# Designing a Minibinder Against a GntR-Type Helix-Turn-Helix Domain

An arginine on one of the target's helices was the most distinctive residue of this site, offering both a positively charged tip for salt bridges and a long stem for packing. The target was an HTH gntR-type domain-containing protein from Thermoanaerobaculum, possibly just one domain of it, and the binder was a 64-residue miniprotein. All structures and outcomes were computed, not measured by experiment.

Target sequence: MNLNLDPTDPTPLWSQLAQRLRELVATGRLAPGDPVPSVRVLARQLTLNPATVSKALQALVAEGVFTVRRGEGTFVAPDPPRMSDQQRRQALAKAAFGYAVQARTLRASLGEAQDALAQQWAQLDQNRGEP

Starting design: SLEFEMTLEELESFKKFNKATYATDENEAELDRIFSDAMEAQKAGDEEAFNAAMEELDEFLERN

The predicted pose of the binder on its target:
Amino acid sequence: MNLNLDPTDPTPLWSQLAQRLRELVATGRLAPGDPVPSVRVLARQLTLNPATVSKALQALVAEGVFTVRRGEGTFVAPDPPRMSDQQRRQALAKAAFGYAVQARTLRASLGEAQDALAQQWAQLDQNRGEP
Amino acid sequence: SLEFEMTLEELESFKKFNKATYATDENEAELDRIFSDAMEAQKAGDEEAFNAAMEELDEFLERN
């Protein structure tokens, strides 16, 4: 499992991990009812302090993204919360604004910025293999 | 190990999550003992004993 966590980001690692796991659930890569590995297993796979992983899982249980089955472990909730269409549009607009600022700083035309984005989008499809 | 680098406060939080998630009336005493061993090893600075307790935790989780 590769989640691209960044220790230099001012966002705490546990919050970054929670967000990445939320995204896996939202995109269906973790399906409702799927088992979540134990804290220790996840911490080893991600090379993280188990306290970081534990805090992320606790937050996701509190949000209703994960659920605990006592004695069995943690699972993806049967009906996890979904990002609203408005929240999705706002998140996409925020990301697009950041990209547009960088592209204009580099003096890229709209067409050049669009072409670069399309190339990276295509590479994500080619790099879908998992470790 | 990164696990051994947990503070006692962090280890207590880790224990609480594992108990809430995996403990049953039948196995709670075993889980409590495993974490007691880990906390004693942490206080003593005994990484080998700490790692042994964590391996016991893995075995506990696989049985249950």

That arginine was target Arg40. In the starting model it formed salt bridges with binder Glu3 and Asp58, while binder Met54 lay against it and accepted a hydrogen bond through the backbone. The binder's opening loop covered the target from Thr47 to Ala51. Its first helix set Phe14 and Phe17 against target Val39, and binder residues 21 to 23 met the target's strands and loop between Val68 and Gly73.

Each mutant was built on the best design so far, called the current lead, and compared with it.

## 1. p.Thr21Val

The swap p.Thr21Val was predicted to make the binder far less sticky toward the target. Binder Thr21, in the first helix, had rested on target Val68 and Gly73 and shared a backbone hydrogen bond with Gly71. Valine has nearly the same shape, with a methyl replacing the hydroxyl. The mutant could not be placed reliably on the target, so the contacts did not explain the loss. The starting design remained the lead.

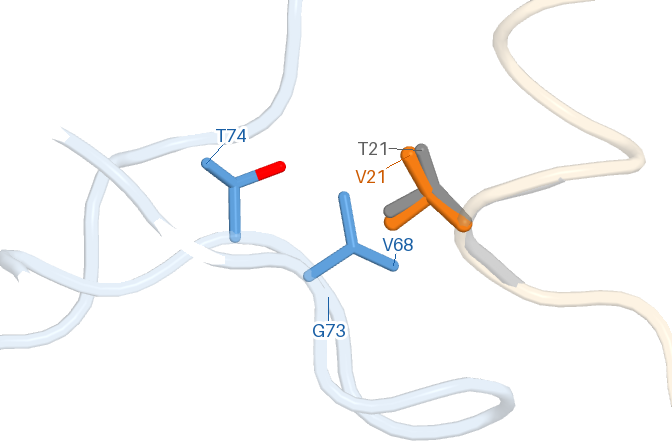
The p.Thr21Val swap laid onto the earlier pose, with the old side chain gray, the new one orange, and target Val68, Gly73 and Thr74 blue. Throughout, dashed lines are the polar contacts of just the one model drawn; a bond that most other predictions lack is treated as absent in the text.

## 2. p.Glu10Leu + p.Asp58Trp

For p.Glu10Leu + p.Asp58Trp, the predicted outcome was a large loss of affinity. Binder Glu10, in the first helix, had touched target Ala51, while Asp58, in the third, had formed salt bridges with target Arg40 and Arg44. No trustworthy complex emerged. Replacing an acid beside these arginines with a bulky neutral ring was a plausible cause, although the pair did not isolate it. Neither swap was kept.

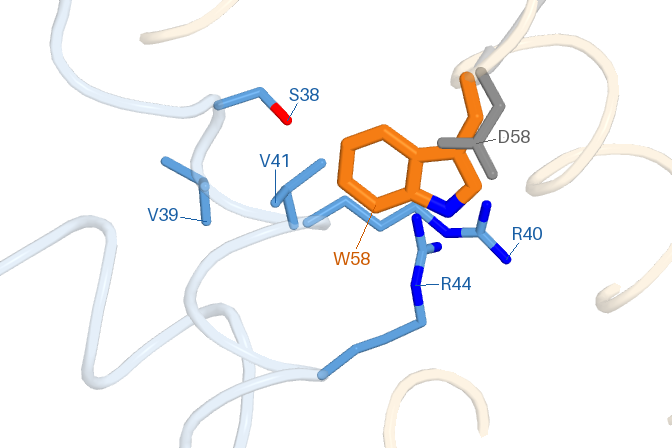
The p.Asp58Trp swap superimposed on the earlier pose, near target Val39, Arg40 and Arg44.

## 3. p.Ala20Leu + p.Thr21Val + p.Thr24Ser

Predicted binding with p.Ala20Leu + p.Thr21Val + p.Thr24Ser worsened. On either side of binder Thr21, helical Ala20 had grazed target Val68 and Arg70, and loop residue Thr24 had grazed target Arg70 and Gly71. The mutant's placement was uncertain and no single swap could be blamed. All were discarded.

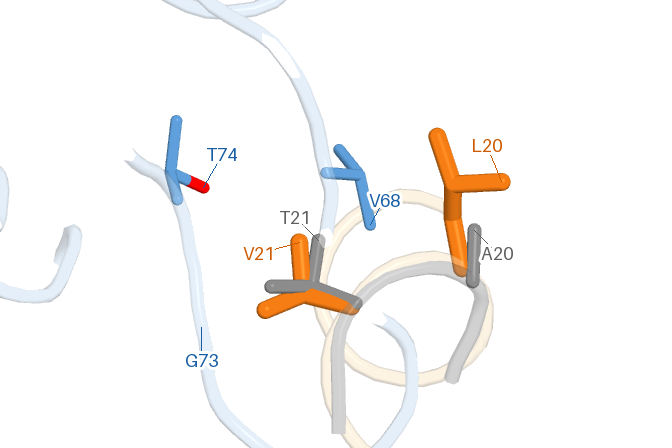
The p.Thr21Val and p.Ala20Leu swaps with target Val68, Gly73 and Thr74.

## 4. p.Lys16Ala

The p.Lys16Ala mutant was expected to bind about as well as the current lead. Neither lysine nor alanine at this first-helix position made a lasting contact with the target, which suggested that the long, charged side chain contributed little to the interface. The lead kept Lys16.

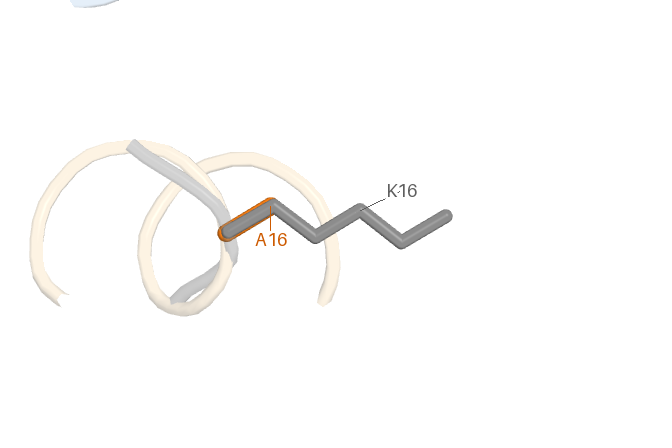
The p.Lys16Ala swap, with no target residue near enough to be drawn.

## 5. p.Met6Ser

Carrying p.Met6Ser, the design was modelled as a far weaker binder than the current lead. Met6, in the binder's opening loop, had lain across target Pro50 and Ala51. A short, polar serine probably could not cover that nonpolar patch, though the mutant gave no dependable structure to confirm this. Methionine stayed.

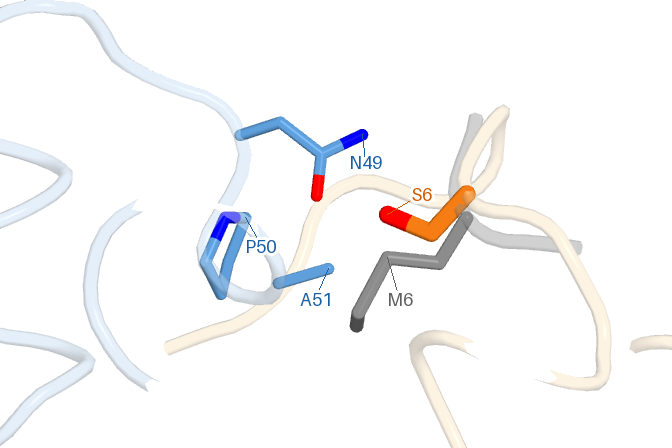
The p.Met6Ser swap laid onto the earlier pose, beside target Asn49, Pro50 and Ala51.

## 6. p.Glu5Asp + p.Ala20Leu + p.Asp25Phe

Together, p.Glu5Asp + p.Ala20Leu + p.Asp25Phe left the binder less sticky in the prediction. All three positions had been at the fringe: binder Glu5 by target Asn49, Ala20 by target Val68 and Arg70, and Asp25 by target Arg70. Removing a negative charge near that arginine may have hurt, but the swaps were not separated and the new pose was unreliable. The lead was unchanged.

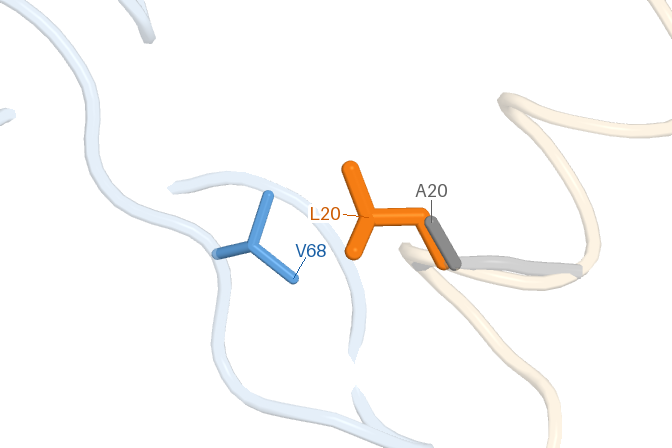
The p.Ala20Leu swap next to target Val68.

## 7. p.Asp58Tyr

For p.Asp58Tyr, the computed result was a large drop in affinity, with no convincing bound arrangement. Tyrosine could not replace the salt bridges from binder Asp58 to target Arg40 and Arg44. This single swap agreed with the earlier tryptophan mutant and suggested a need for negative charge, small size or both. Asp58 was retained.

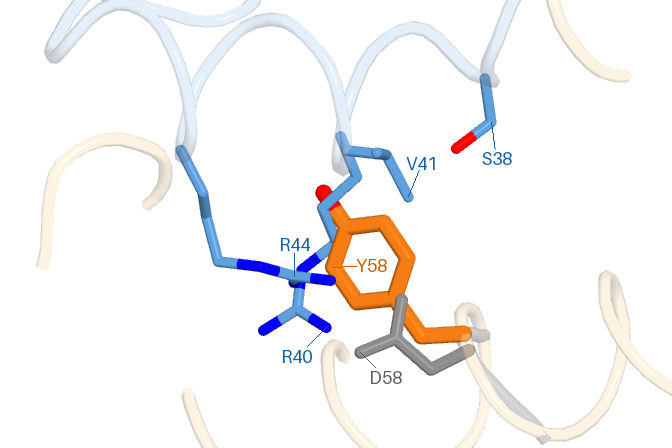
The p.Asp58Tyr swap overlaid on the earlier pose, with target Ser38, Arg40, Val41 and Arg44.

## 8. p.Glu3Asp

Modelled binding with p.Glu3Asp improved. The shorter acid in the binder's opening loop kept the salt bridge to target Arg40 but no longer leaned on target Pro50. Elsewhere, binder Leu61 came to rest against Arg40, and binder Met54 lost its backbone hydrogen bond to it. Aspartate may have let the binder settle more favorably around the arginine. This mutant became the current lead.

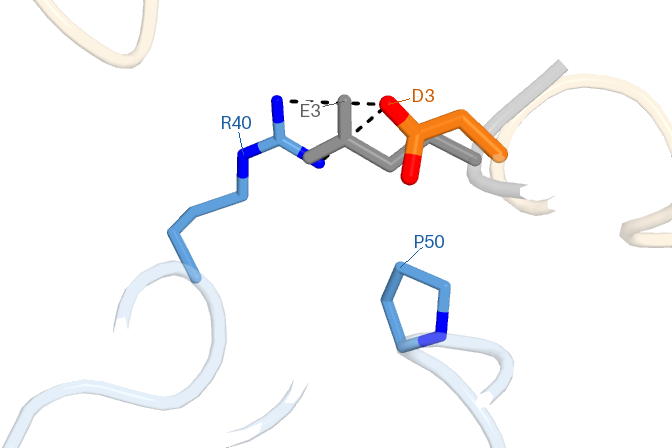
The p.Glu3Asp swap with target Arg40 and Pro50.

## 9. p.Glu5Gln + p.Asp25Glu

The p.Glu5Gln + p.Asp25Glu mutant was predicted to bind worse. Binder position 5 only brushed target Asn49, before and after. Binder Asp25, however, formed a salt bridge with target Arg70 in the current lead, whereas Glu25 merely skimmed it. The lost bridge was the likelier cause, hinting that side-chain length mattered as well as charge in this loop. The pair was dropped.

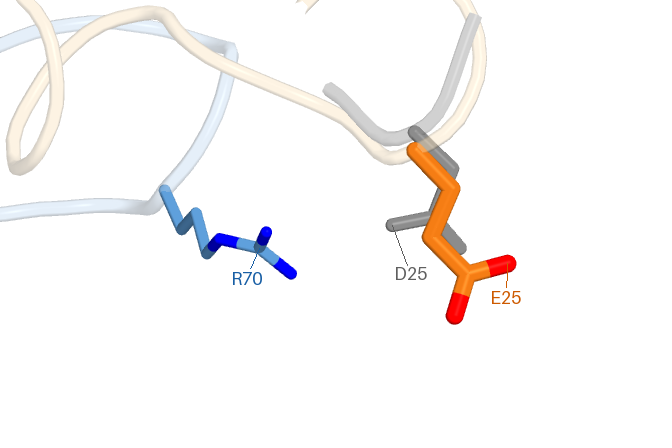
The p.Asp25Glu swap beside target Arg70.

## 10. p.Leu2Pro + p.Thr24Asp

With p.Leu2Pro + p.Thr24Asp, the design was expected to be a much weaker binder than the current lead. Binder Leu2 had nestled against target Thr47 and Leu48, while Thr24 had scarcely reached target Arg70 and Gly71. Proline restricts the backbone and might have distorted the opening loop, but without a reliable model the added charge could not be excluded. Both swaps were set aside.

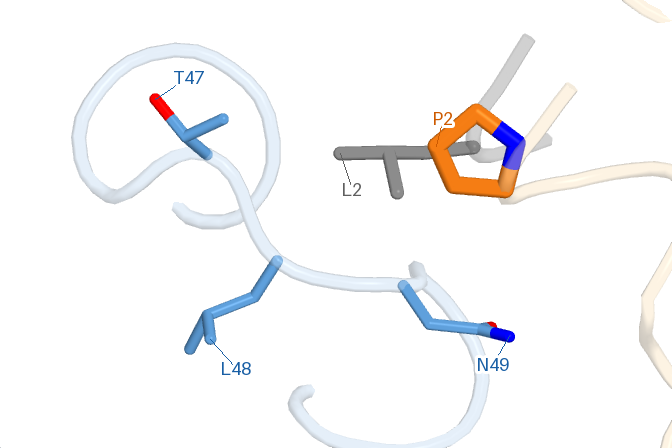
The p.Leu2Pro swap with target Thr47, Leu48 and Asn49.

## 11. p.Phe14Tyr

The swap p.Phe14Tyr lowered the binder's computed stickiness. Binder Phe14, in the first helix, had contacted target Val39, Arg40 and Pro50. Tyrosine held on to Val39 and Pro50 but lost Arg40. Its hydroxyl, which is costly to bury without a partner, perhaps shifted the ring. Phenylalanine stayed.

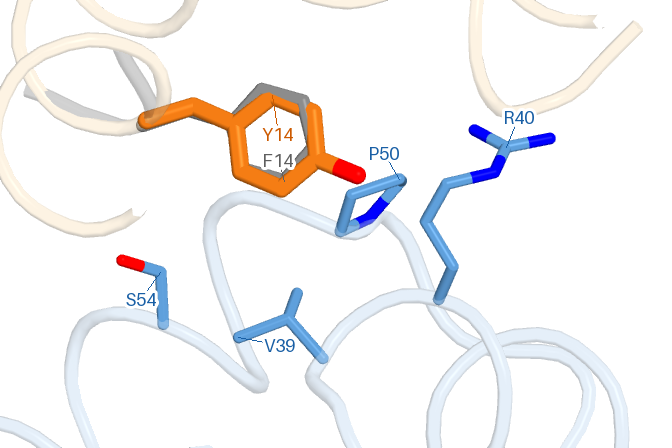
The p.Phe14Tyr swap among target Val39, Arg40, Pro50 and Ser54.

## 12. p.Leu2His + p.Ser13His + p.Met54Trp

For p.Leu2His + p.Ser13His + p.Met54Trp, the prediction was a steep loss of affinity. Binder Leu2 had sat against target Thr47 and Leu48, Ser13 had lightly touched target Ser54 and Gln58, and Met54 had flanked target Arg40. Rigid rings may have crowded these sites, but the complex was too uncertain to tell which mattered. None was carried forward.

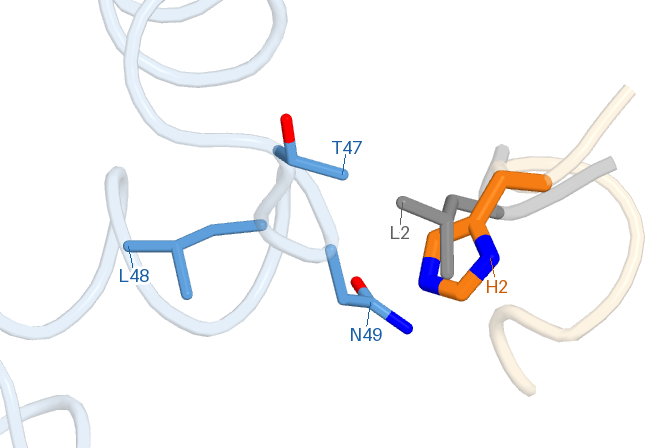
The p.Leu2His swap laid onto the earlier pose, near target Thr47, Leu48 and Asn49.

## 13. p.Leu2Lys + p.Thr21Val

Predicted binding with p.Leu2Lys + p.Thr21Val improved. Binder Lys2 preserved the packing against target Thr47 and Leu48, as its long hydrocarbon stem allows, and also reached Asn49. Binder Val21 kept the backbone hydrogen bond to target Gly71 and the packing against Gly73. It gained contact with target Val68 but lacked the backbone bond to Gly73 that threonine made in the current lead.

The same valine had fared very poorly alone in the starting design. Its effect may have depended on Asp3 or Lys2, or lysine may have outweighed its cost. Both swaps entered the lead.

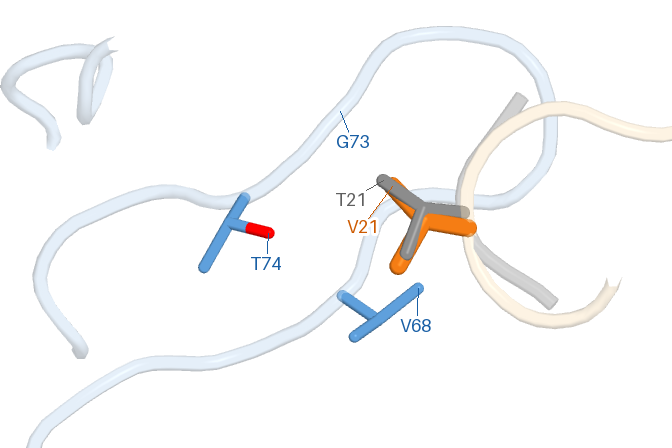
The p.Thr21Val swap against target Val68, Gly73 and Thr74.

## 14. p.Met6Phe

The p.Met6Phe mutant was computed to bind far worse and had no well-defined position on the target. Phenylalanine is nonpolar like binder Met6, but broader and stiffer. Since serine had also done badly, target Pro50 and Ala51 seemed to favor a side chain that was both greasy and flexible. Met6 was again retained.

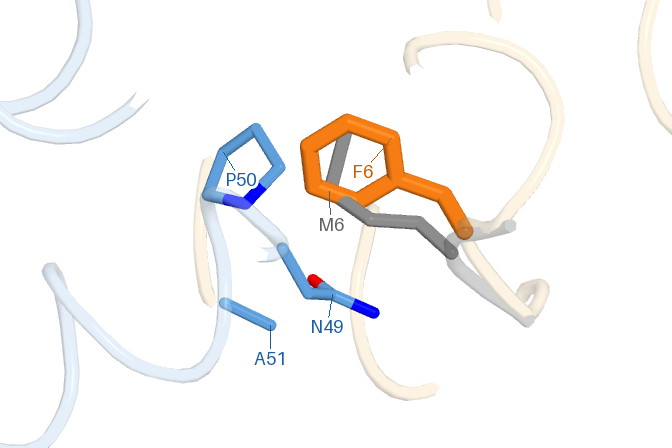
The p.Met6Phe swap superimposed on the earlier pose, with target Asn49, Pro50 and Ala51.

## 15. p.Asn18Glu

Carrying p.Asn18Glu, the design was predicted to be a stronger binder than the current lead. Asn18, in the binder's first helix, had made no consistent target contact, whereas the longer glutamate reached target Val39. Its charge may also have suited nearby target Arg40, although no salt bridge appeared. Glu18 was carried forward.

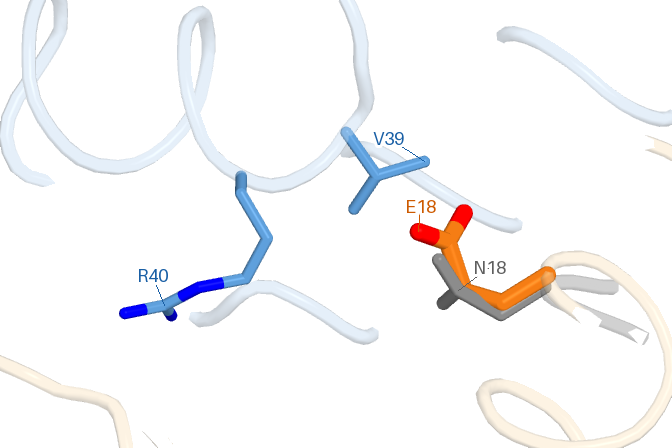
The p.Asn18Glu swap beside target Val39 and Arg40.

## 16. p.Asp3Thr

In the prediction, p.Asp3Thr rendered the binder much less sticky, and no credible complex was found. Neutral threonine could not reproduce the salt bridge from binder Asp3 to target Arg40. Glutamate and aspartate had both made that bridge, so charge appeared to be the main requirement and length a refinement. Asp3 stayed.

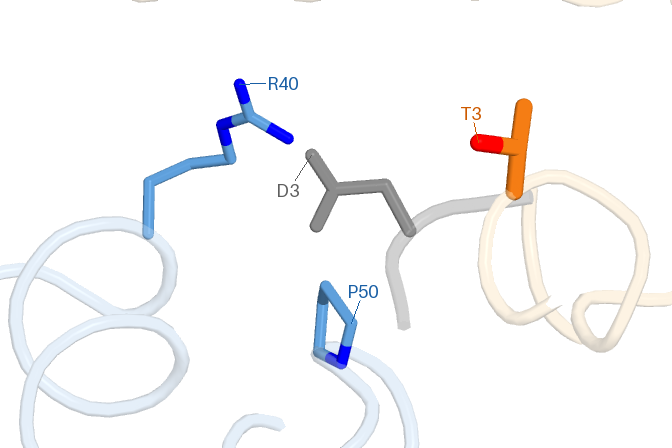
The p.Asp3Thr swap with target Arg40 and Pro50.

## 17. p.Ala20Glu + p.Leu57Tyr + p.Arg63Asn

For p.Ala20Glu + p.Leu57Tyr + p.Arg63Asn, the predicted outcome was a gain of affinity. Binder Glu20, like alanine, only grazed target Val68 and Arg70. In the binder's third helix, Tyr57 lay against target Arg40 as leucine had, and position 63 remained without a stable contact.

These contacts did not explain the gain. A more negative binder may have complemented the arginine-rich site, or tyrosine may have offered Arg40 a broader face. All three swaps joined the lead.

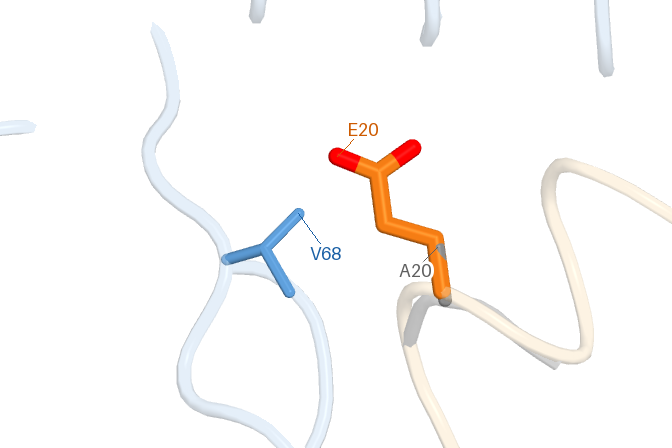
The p.Ala20Glu swap near target Val68.

## 18. p.Glu20Asp + p.Val21Ile

Computed binding with p.Glu20Asp + p.Val21Ile held roughly steady. Binder Asp20 stayed at the fringe of target Val68 and Arg70, and Ile21 reproduced valine's packing against target Val68 and Gly73 and its backbone bond to Gly71. Binder Phe14 lost contact with target Pro50. The extra carbon at position 21 seemed tolerated, but the pair brought no clear benefit and was not adopted.

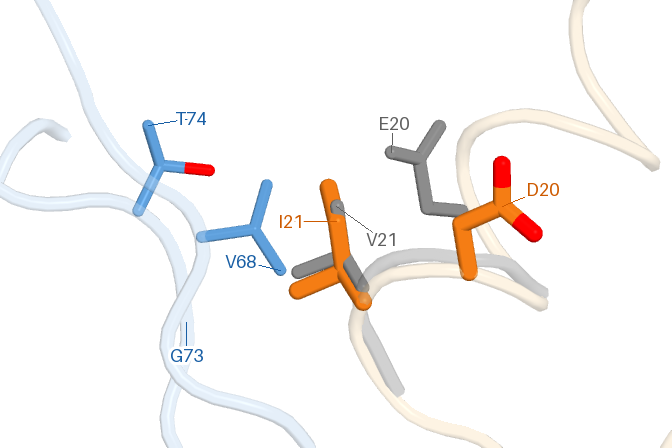
The p.Val21Ile and p.Glu20Asp swaps with target Val68, Gly73 and Thr74.

## What the target wanted

The best design was mutant 17, predicted to bind far better than the start, with a confidently modelled interface. It carried p.Leu2Lys + p.Glu3Asp + p.Asn18Glu + p.Ala20Glu + p.Thr21Val + p.Leu57Tyr + p.Arg63Asn.

Final design: SKDFEMTLEELESFKKFEKEVYATDENEAELDRIFSDAMEAQKAGDEEAFNAAMEEYDEFLENN

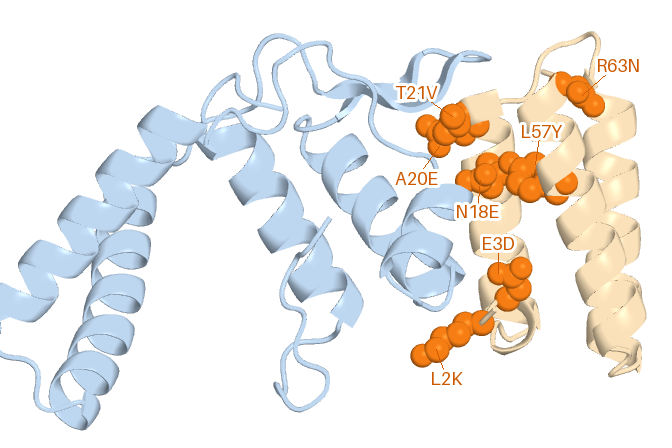
The whole final complex, with the target pale blue, the binder pale orange, and side chains that differ from the start as orange spheres.

The predictions favored short acids facing the target's arginines: binder Asp3 at Arg40, Asp58 at Arg40 and Arg44, and, less certainly, Asp25 at Arg70. Binder Phe14, Met54, Tyr57 and Leu61 supplied the packing around target Arg40.

On the nonpolar surface, they favored flexible binder Met6 over target Pro50 and Ala51, with Phe14 and Glu18 against target Val39. Binder Phe17 also covered target Val39, Leu57, Gln58 and Val61, but was never varied. At binder position 21, a beta-branched residue sat against the target's strands while its backbone bonded to Gly71, with valine bringing a predicted gain only alongside Lys2.

The predictions argued against removing the charge at binder positions 3 or 58, putting a small polar or an aromatic residue at 6, and adding a hydroxyl at 14. Proline or histidine at 2 and tryptophan at 54 were also suspect, though they were tried only in combination with other swaps.